Client: The target is a CHCH domain-containing protein from Caryophyllales, with this sequence: MAASAVDAVGEPIPTSAVLMASSKHIGLRCHGENVEFLKCKKKDSNPEKCLDKGNQVTRCVFGLLRDLHQRCTKEMDSYVGCMYYHTNEFDLCRKEQQEFEKACPLE

The starting binder is a nanobody, numbered sequentially along its chain: QVQLVESGGGLVQAGGSLRLSCAASGFIVSRLNMYWYRQAPGKEREWVAAILTIGGSTEYADSVKGRFTISRDNAKNTVYLQMNSLKPEDTAVYYCYVLIPRDYWGQGTQVTVSA

Here is the predicted structure of the unmutated complex.
Amino acid sequence: MAASAVDAVGEPIPTSAVLMASSKHIGLRCHGENVEFLKCKKKDSNPEKCLDKGNQVTRCVFGLLRDLHQRCTKEMDSYVGCMYYHTNEFDLCRKEQQEFEKACPLE
Amino acid sequence: QVQLVESGGGLVQAGGSLRLSCAASGFIVSRLNMYWYRQAPGKEREWVAAILTIGGSTEYADSVKGRFTISRDNAKNTVYLQMNSLKPEDTAVYYCYVLIPRDYWGQGTQVTVSA
Repeated sequence: MAASAVDAVGEPIPTSAVLMASSKHIGLRCHGENVEFLKCKKKDSNPEKCLDKGNQVTRCVFGLLRDLHQRCTKEMDSYVGCMYYHTNEFDLCRKEQQEFEKACPLE
Repeated sequence: QVQLVESGGGLVQAGGSLRLSCAASGFIVSRLNMYWYRQAPGKEREWVAAILTIGGSTEYADSVKGRFTISRDNAKNTVYLQMNSLKPEDTAVYYCYVLIPRDYWGQGTQVTVSA
């Protein structure tokens, strides 16, 4: 559980617990951005050519995480807290996951 | 062994300022959303402010917006609530709070604002 990291402009990166707790929502809501990024990477192996597509994924993820927190504050905090406490052990946080997905259903 | 200890409360005249501290142990304050709540005599506990992990953003109840500022000092593992332009209706016991995954509350610190 290292110290917080920042992106290229100094913004804090979401912690692994936040990303793991929200992974299903991210996969669904940011599907289009992920697909465009992967298509770019598959077509061109130079990572610098896909920076714009990568930035689009990042913006989608940050926007989604804020939306989830606004809509299901307690349930998200509980699941993230559980994942933080158990070092991302999904099996130990299933109750919290179920309550989070009930409060913020997958689309 | 999660523990939250508030301090910095006291008696202050209307228009004055106080800074509350919430010293945390058993977890890293920058990794989880942290909250301040307050409870006035005879009233239910109400949310006051939040500091979020995402972008370090802050949120405030309408009643304190523009007057209170939540912040954190990661080196000291401490969250603060700077309270300016205090009013008698801000009189309450102030609590800091975190969810991991159960509720953890501090013991509270009394703030009394005299007219």

Where do they meet?

Consultant: Mainly on a helical stretch of the target, from Leu65 to Tyr85. The binder's CDR1 contacts Tyr84, His69 and Asp77, its CDR2 lies by Leu65, Arg66 and His69, and its CDR3 covers the region around Ser78 and Tyr85. Every structure and outcome here is a computed prediction, not a measurement. Each candidate is compared with the parent, the best design so far.

Client: Take the binder's arginine 31 to lysine, in CDR1. The arginine rests against the target's Thr15 and Tyr84.

Consultant: The candidate scores about level with the parent, which stays. Lysine touches the same residues, so either long, positive side chain seems to serve.

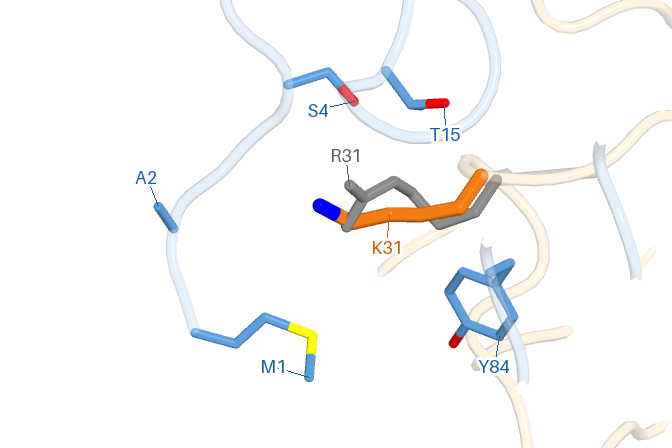
Arginine 31 to lysine near Thr15 and Tyr84, with the old side chain gray, the new one orange and target residues blue. In every panel, a dashed line is a polar contact in that particular model; some don't hold up in repeat predictions, and the text doesn't count them.

Client: What about leucine 52 to serine with isoleucine 54 to phenylalanine? These CDR2 residues lie on the target's His69 and Leu65, respectively.

Consultant: That pair is far inferior by the score, and no reliable binding arrangement emerges. Lost packing at 52 or crowding at 54 could be responsible, but this candidate cannot separate them.

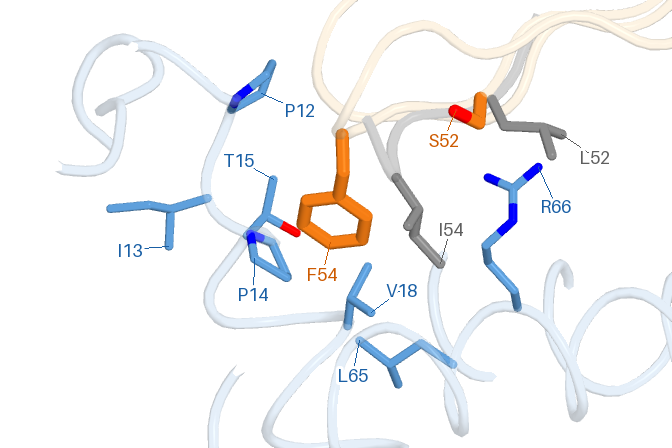
Leucine 52 to serine and isoleucine 54 to phenylalanine, overlaid on the parent's pose near Val18, Leu65 and Arg66.

Client: In CDR3, Pro101 touches the target's Cys82 and Glu96. How does proline 101 to lysine fare?

Consultant: Predicted affinity is higher, and this becomes the parent. Lys101 packs against Cys82, Tyr85 and His86 and hydrogen bonds to His86. Its long chain and polar tip probably reach partners that proline cannot, outweighing the loss of Leu99's contact with the target's Lys74 and Ile100's with Gly81.

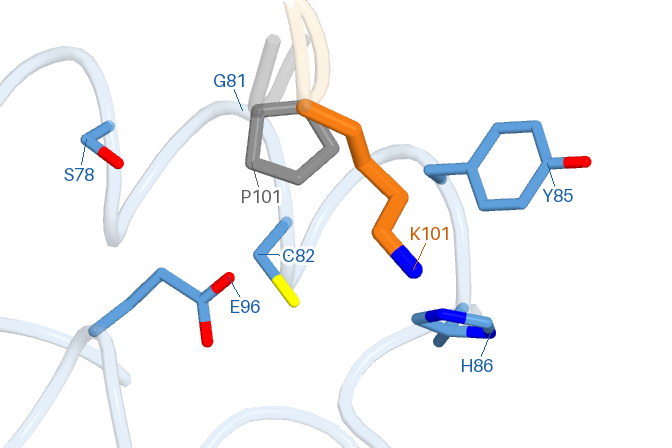
Proline 101 to lysine, with the target's Cys82, Tyr85, His86 and Glu96.

Client: Suppose we change leucine 52 to tyrosine, where the leucine leans on the target's His69.

Consultant: It scores far below the parent, and the binder's placement becomes uncertain. An aromatic ring can stack on histidine, but this one may be too large for the space.

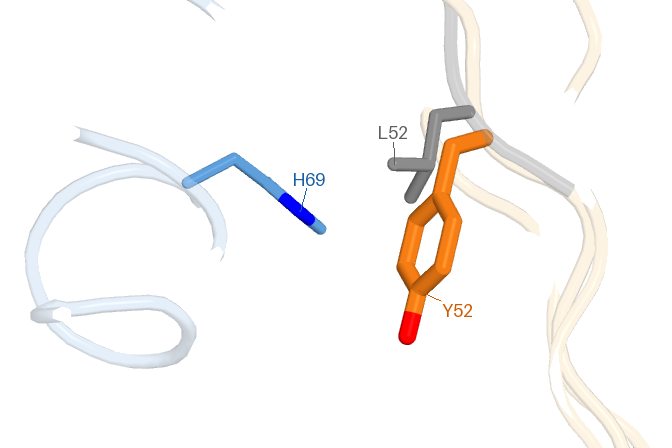
Leucine 52 to tyrosine beside the target's His69.

Client: And leucine 52 to glutamate, at that same His69 contact?

Consultant: Predicted affinity is much lower, with no dependable model of the complex. Glutamate can pair with histidine, yet partly burying a charge in place of leucine is probably too costly.

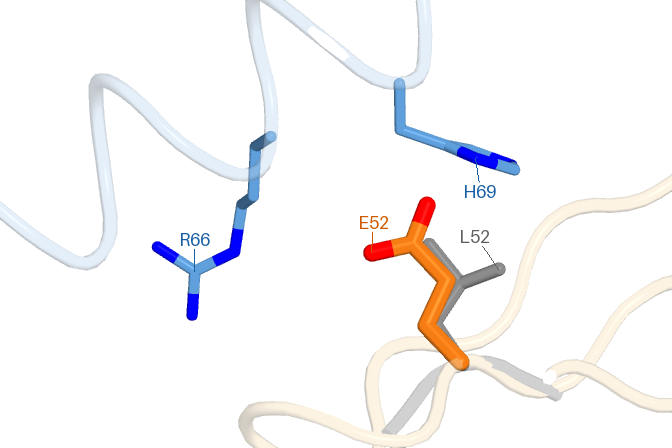
Leucine 52 to glutamate, overlaid on the parent's pose near Arg66 and His69.

Client: Ile54 sits against the target's Leu65 and Arg66 in this parent. What does isoleucine 54 to glutamine do?

Consultant: It is predicted to diminish binding sharply, leaving no convincing placement. A polar amide is likely a poor substitute for branched hydrocarbon next to Leu65.

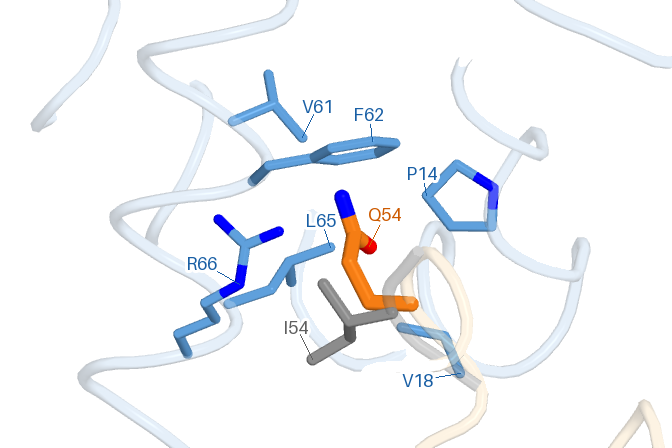
Isoleucine 54 to glutamine, overlaid on the parent's pose near Phe62, Leu65 and Arg66.

Client: Consider isoleucine 54 to glutamate plus leucine 99 to valine. Ile54 meets Leu65 and Arg66, while Leu99, in CDR3, meets the target's Asp77 and Ser78.

Consultant: Together they score far below the parent, and the docking is unresolved. A charge on a nonpolar patch is a plausible cause, but the shorter side chain at 99 may also contribute.

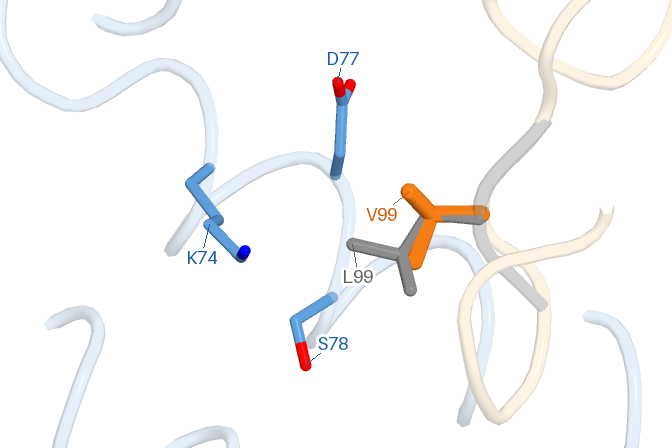
Leucine 99 to valine, overlaid on the parent's pose near Lys74, Asp77 and Ser78.

Client: With Lys101 in place, how about arginine 31 to lysine? The arginine still touches Thr15 and Tyr84.

Consultant: Predicted affinity is essentially unchanged, so Arg31 stays. Lysine again keeps both contacts, suggesting that this packing does not need arginine's particular tip.

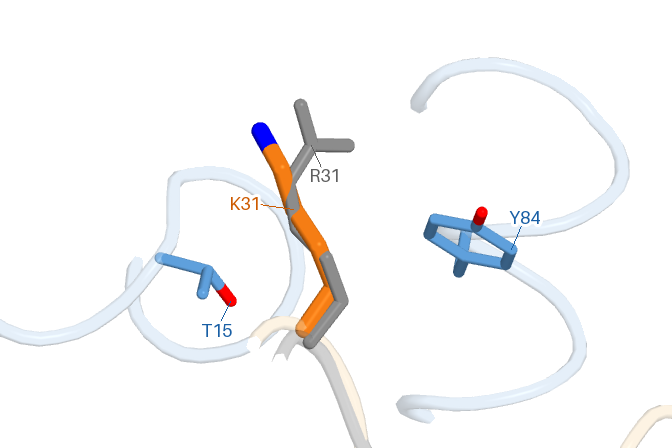
Arginine 31 to lysine, with the target's Thr15 and Tyr84.

Client: What follows from leucine 99 to tyrosine, given the leucine's packing against Asp77 and Ser78?

Consultant: The candidate is inferior by the score. Tyr99 keeps Ser78 but loses Asp77, so the large, flat ring seems to fit this part of the helix less closely.

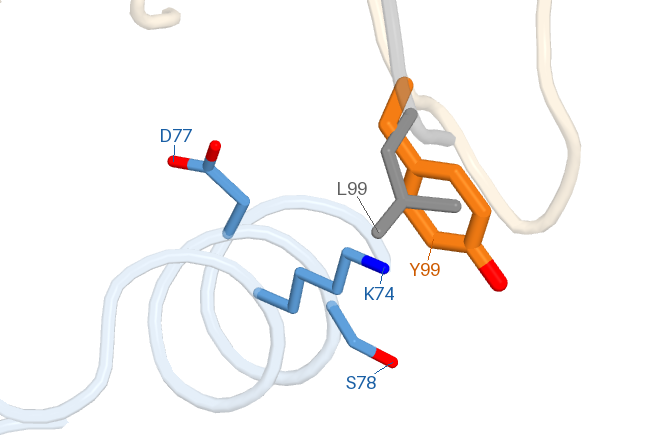
Leucine 99 to tyrosine near the target's Lys74, Asp77 and Ser78.

Client: How does isoleucine 54 to serine compare, at the contact with Leu65 and Arg66?

Consultant: Predicted affinity is far lower, and the binder has no well-defined position. Small serine and longer glutamine both fare badly here, which points to a need for nonpolar bulk.

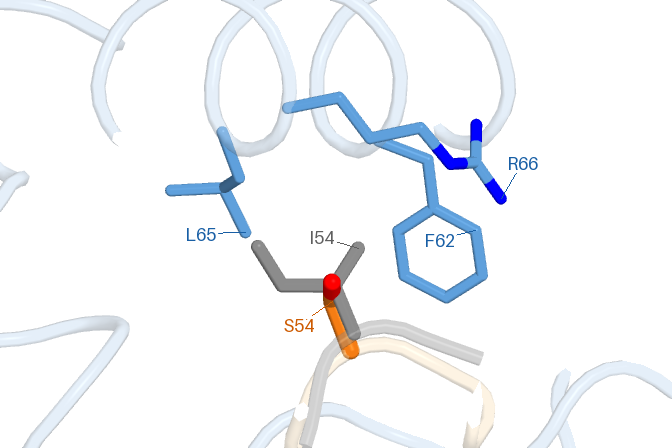
Isoleucine 54 to serine, overlaid on the parent's pose near Phe62, Leu65 and Arg66.

Client: Then leucine 52 to asparagine, a residue of similar size to the one lying on His69?

Consultant: That is predicted to diminish binding greatly, without a trustworthy complex. Size alone appears insufficient. Taken with tyrosine and glutamate, it suggests the spot favors a side chain that is both compact and nonpolar.

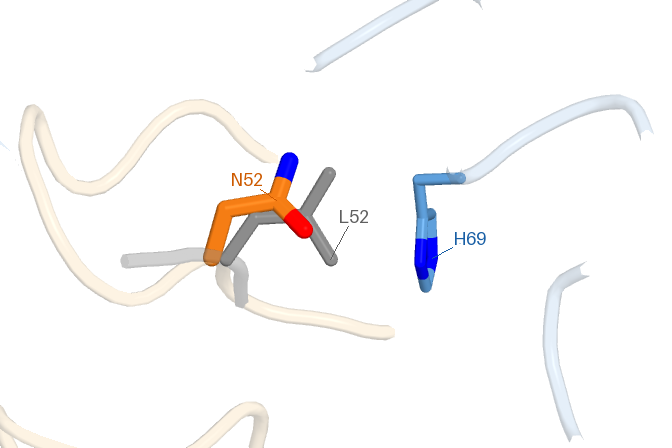
Leucine 52 to asparagine, overlaid on the parent's pose beside His69.

Client: What of leucine 99 to glutamate, where the leucine covers Asp77 and Ser78?

Consultant: It is far inferior by the score, and no clear binding mode remains. Glutamate would put a negative charge beside the target's Asp77, probably adding repulsion to the loss of leucine's fit.

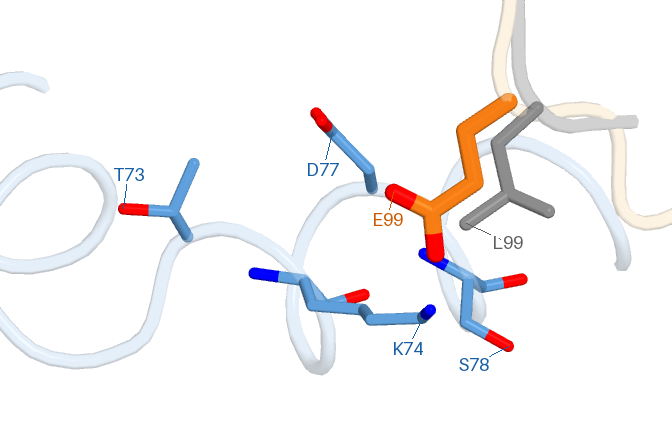
Leucine 99 to glutamate, overlaid on the parent's pose near Lys74, Asp77 and Ser78.

Client: In CDR2, take threonine 53 to valine with serine 57 to aspartate. In this parent, Thr53 only grazes the target's Val18, and Ser57 only grazes Arg66.

Consultant: The pair is predicted to boost binding, and both replacements carry forward. Val53 packs against Val18, while Asp57 rests on Arg66 and forms a salt bridge with it. Each makes chemical sense, with methyl replacing hydroxyl beside a nonpolar residue and an acid facing a base, but neither can be credited alone.

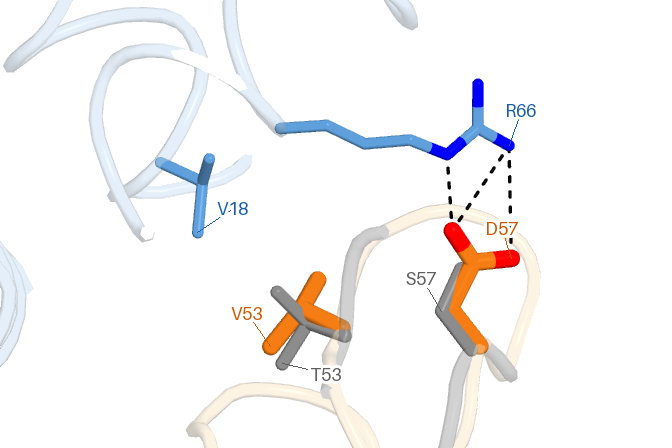
Threonine 53 to valine and serine 57 to aspartate, with the target's Val18 and Arg66.

Client: Tyr35, in CDR1, hydrogen bonds to the target's His69 and Asp77 and packs against Asp77. What happens with tyrosine 35 to histidine?

Consultant: It scores below the parent. His35 makes only marginal contact with Asp77, probably because it is too short to put a polar group where tyrosine's hydroxyl sits. The binder's Glu59 gains packing and a hydrogen bond with His69, apparently without making up the loss.

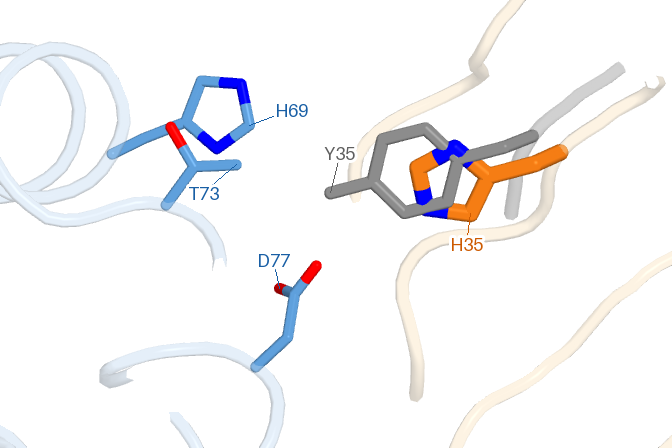
Tyrosine 35 to histidine near the target's His69, Thr73 and Asp77.

Client: Gly56, in CDR2, has no consistent contact with the target. What about glycine 56 to valine?

Consultant: This candidate is superior by the score and becomes the parent. Val56 itself just brushes the target's Ile13. Elsewhere, the binder's Arg31 gains a salt bridge with Glu11, and Val53 trades Val18 for packing and a backbone-to-backbone hydrogen bond with Thr15. The benefit looks indirect: replacing flexible glycine may change how the loop meets the target's N-terminal segment.

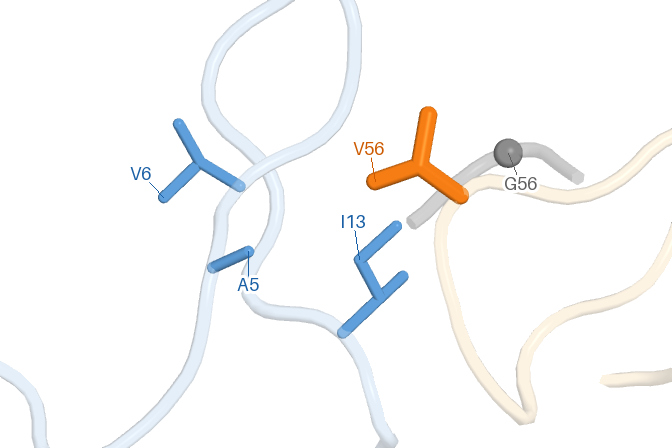
Glycine 56 to valine near Ala5, Val6 and Ile13, with the earlier binder overlaid on the candidate's pose.

Client: Ile100, in CDR3, lies against the target's Tyr85. How does isoleucine 100 to leucine do?

Consultant: Predicted affinity is lower. Leu100 contacts Gly81 and Tyr84 instead of Tyr85, and the neighboring Lys101 loses Cys82. The two side chains are equal in size, so the position of the branch probably matters to how this loop sits.

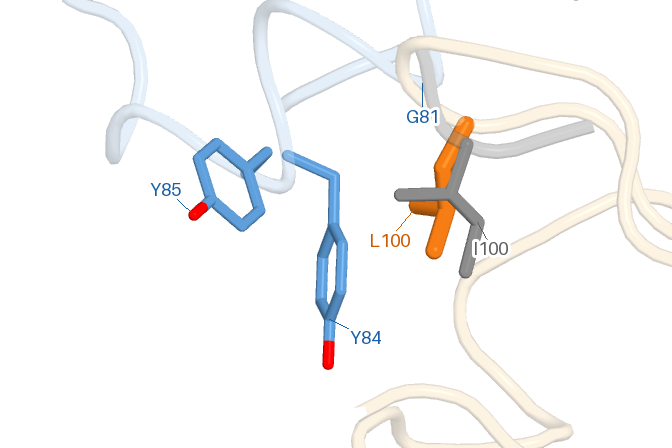
Isoleucine 100 to leucine, with the target's Gly81, Tyr84 and Tyr85.

Client: And asparagine 33 to leucine, in CDR1? The asparagine hydrogen bonds to His69 and Asp77.

Consultant: The replacement is predicted to diminish binding severely, and the binder cannot be placed with confidence. Leucine has a similar size but no hydrogen-bonding groups in its side chain, likely leaving those polar target residues covered and unsatisfied.

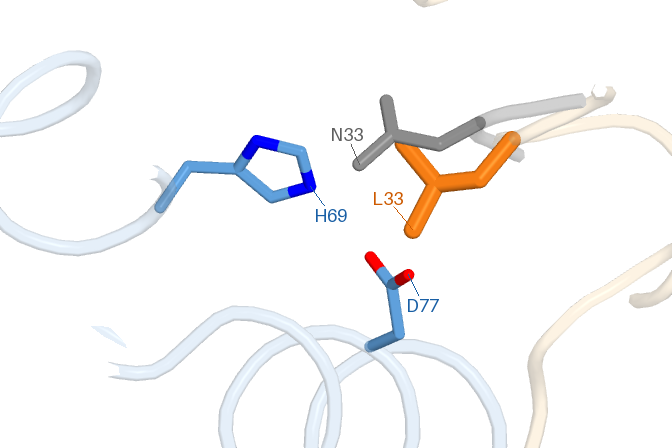
Asparagine 33 to leucine, overlaid on the parent's pose near His69 and Asp77.

Client: What about tyrosine 35 to methionine with aspartate 103 to tyrosine? Tyr35 packs against and hydrogen bonds to both His69 and Asp77, while Asp103, in CDR3, hardly reaches the target's Lys74.

Consultant: The combination scores far below the parent and yields no credible arrangement. Losing Tyr35's hydroxyl would fit the histidine result, but the new ring at 103 could share the blame.

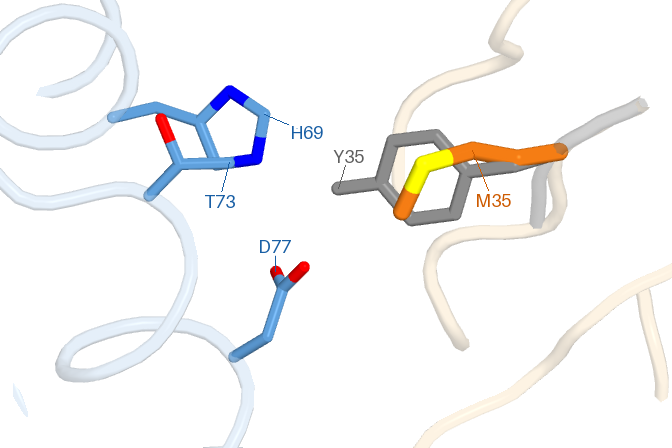
Tyrosine 35 to methionine, overlaid on the parent's pose near His69, Thr73 and Asp77.

Client: Which design comes out best overall?

Consultant: The one combining proline 101 to lysine, threonine 53 to valine, serine 57 to aspartate and glycine 56 to valine. It scores far above the start, and its predicted interface is moderately confident. Its sequence is: QVQLVESGGGLVQAGGSLRLSCAASGFIVSRLNMYWYRQAPGKEREWVAAILVIGVDTEYADSVKGRFTISRDNAKNTVYLQMNSLKPEDTAVYYCYVLIKRDYWGQGTQVTVSA

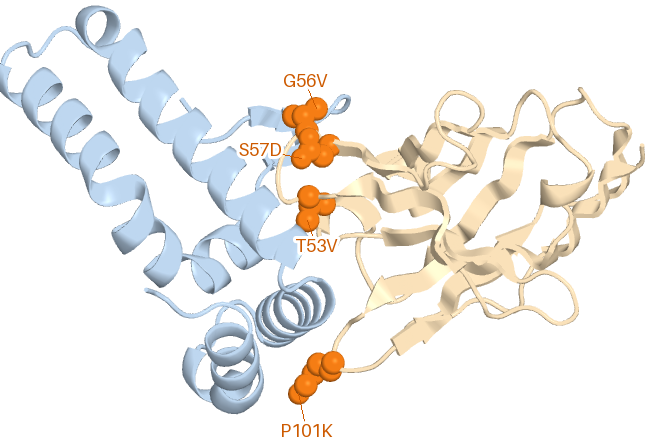
The final complex, with the target pale blue, the binder pale orange and side chains that differ from the start as orange spheres.

Client: So what does this target want from a binder?

Consultant: The predictions favor a polar center with closely fitted packing around it. At the center, the binder's Asn33 and Tyr35 hydrogen bond to the target's His69 and Asp77. Around them, mid-sized aliphatic side chains do best: Leu52 on His69, Ile54 on Val18, Leu65 and His69, Leu99 on Asp77 and Ser78, and Ile100 on Tyr85. The binder's Phe27, Arg31 and Leu32 pack against the target's Tyr84, which also has a backbone hydrogen bond with Ile28.

The predicted gains come at the edges. Position 101 favors a long side chain with a polar tip that reaches His86. Valine at 56 appears to help Val53 engage Thr15 and Arg31 engage Glu11, and the binder's framework Asn74 also meets the target's Asp7 and Val9. Asp57 is supported only together with Val53, and its salt bridge is not among the final design's contacts.

The predictions argue against polar replacements at 52 and 54, tyrosine at 52 or 99, an acid at 99 beside Asp77, leucine at 100, and giving up the hydrogen bonds made by Asn33 and Tyr35.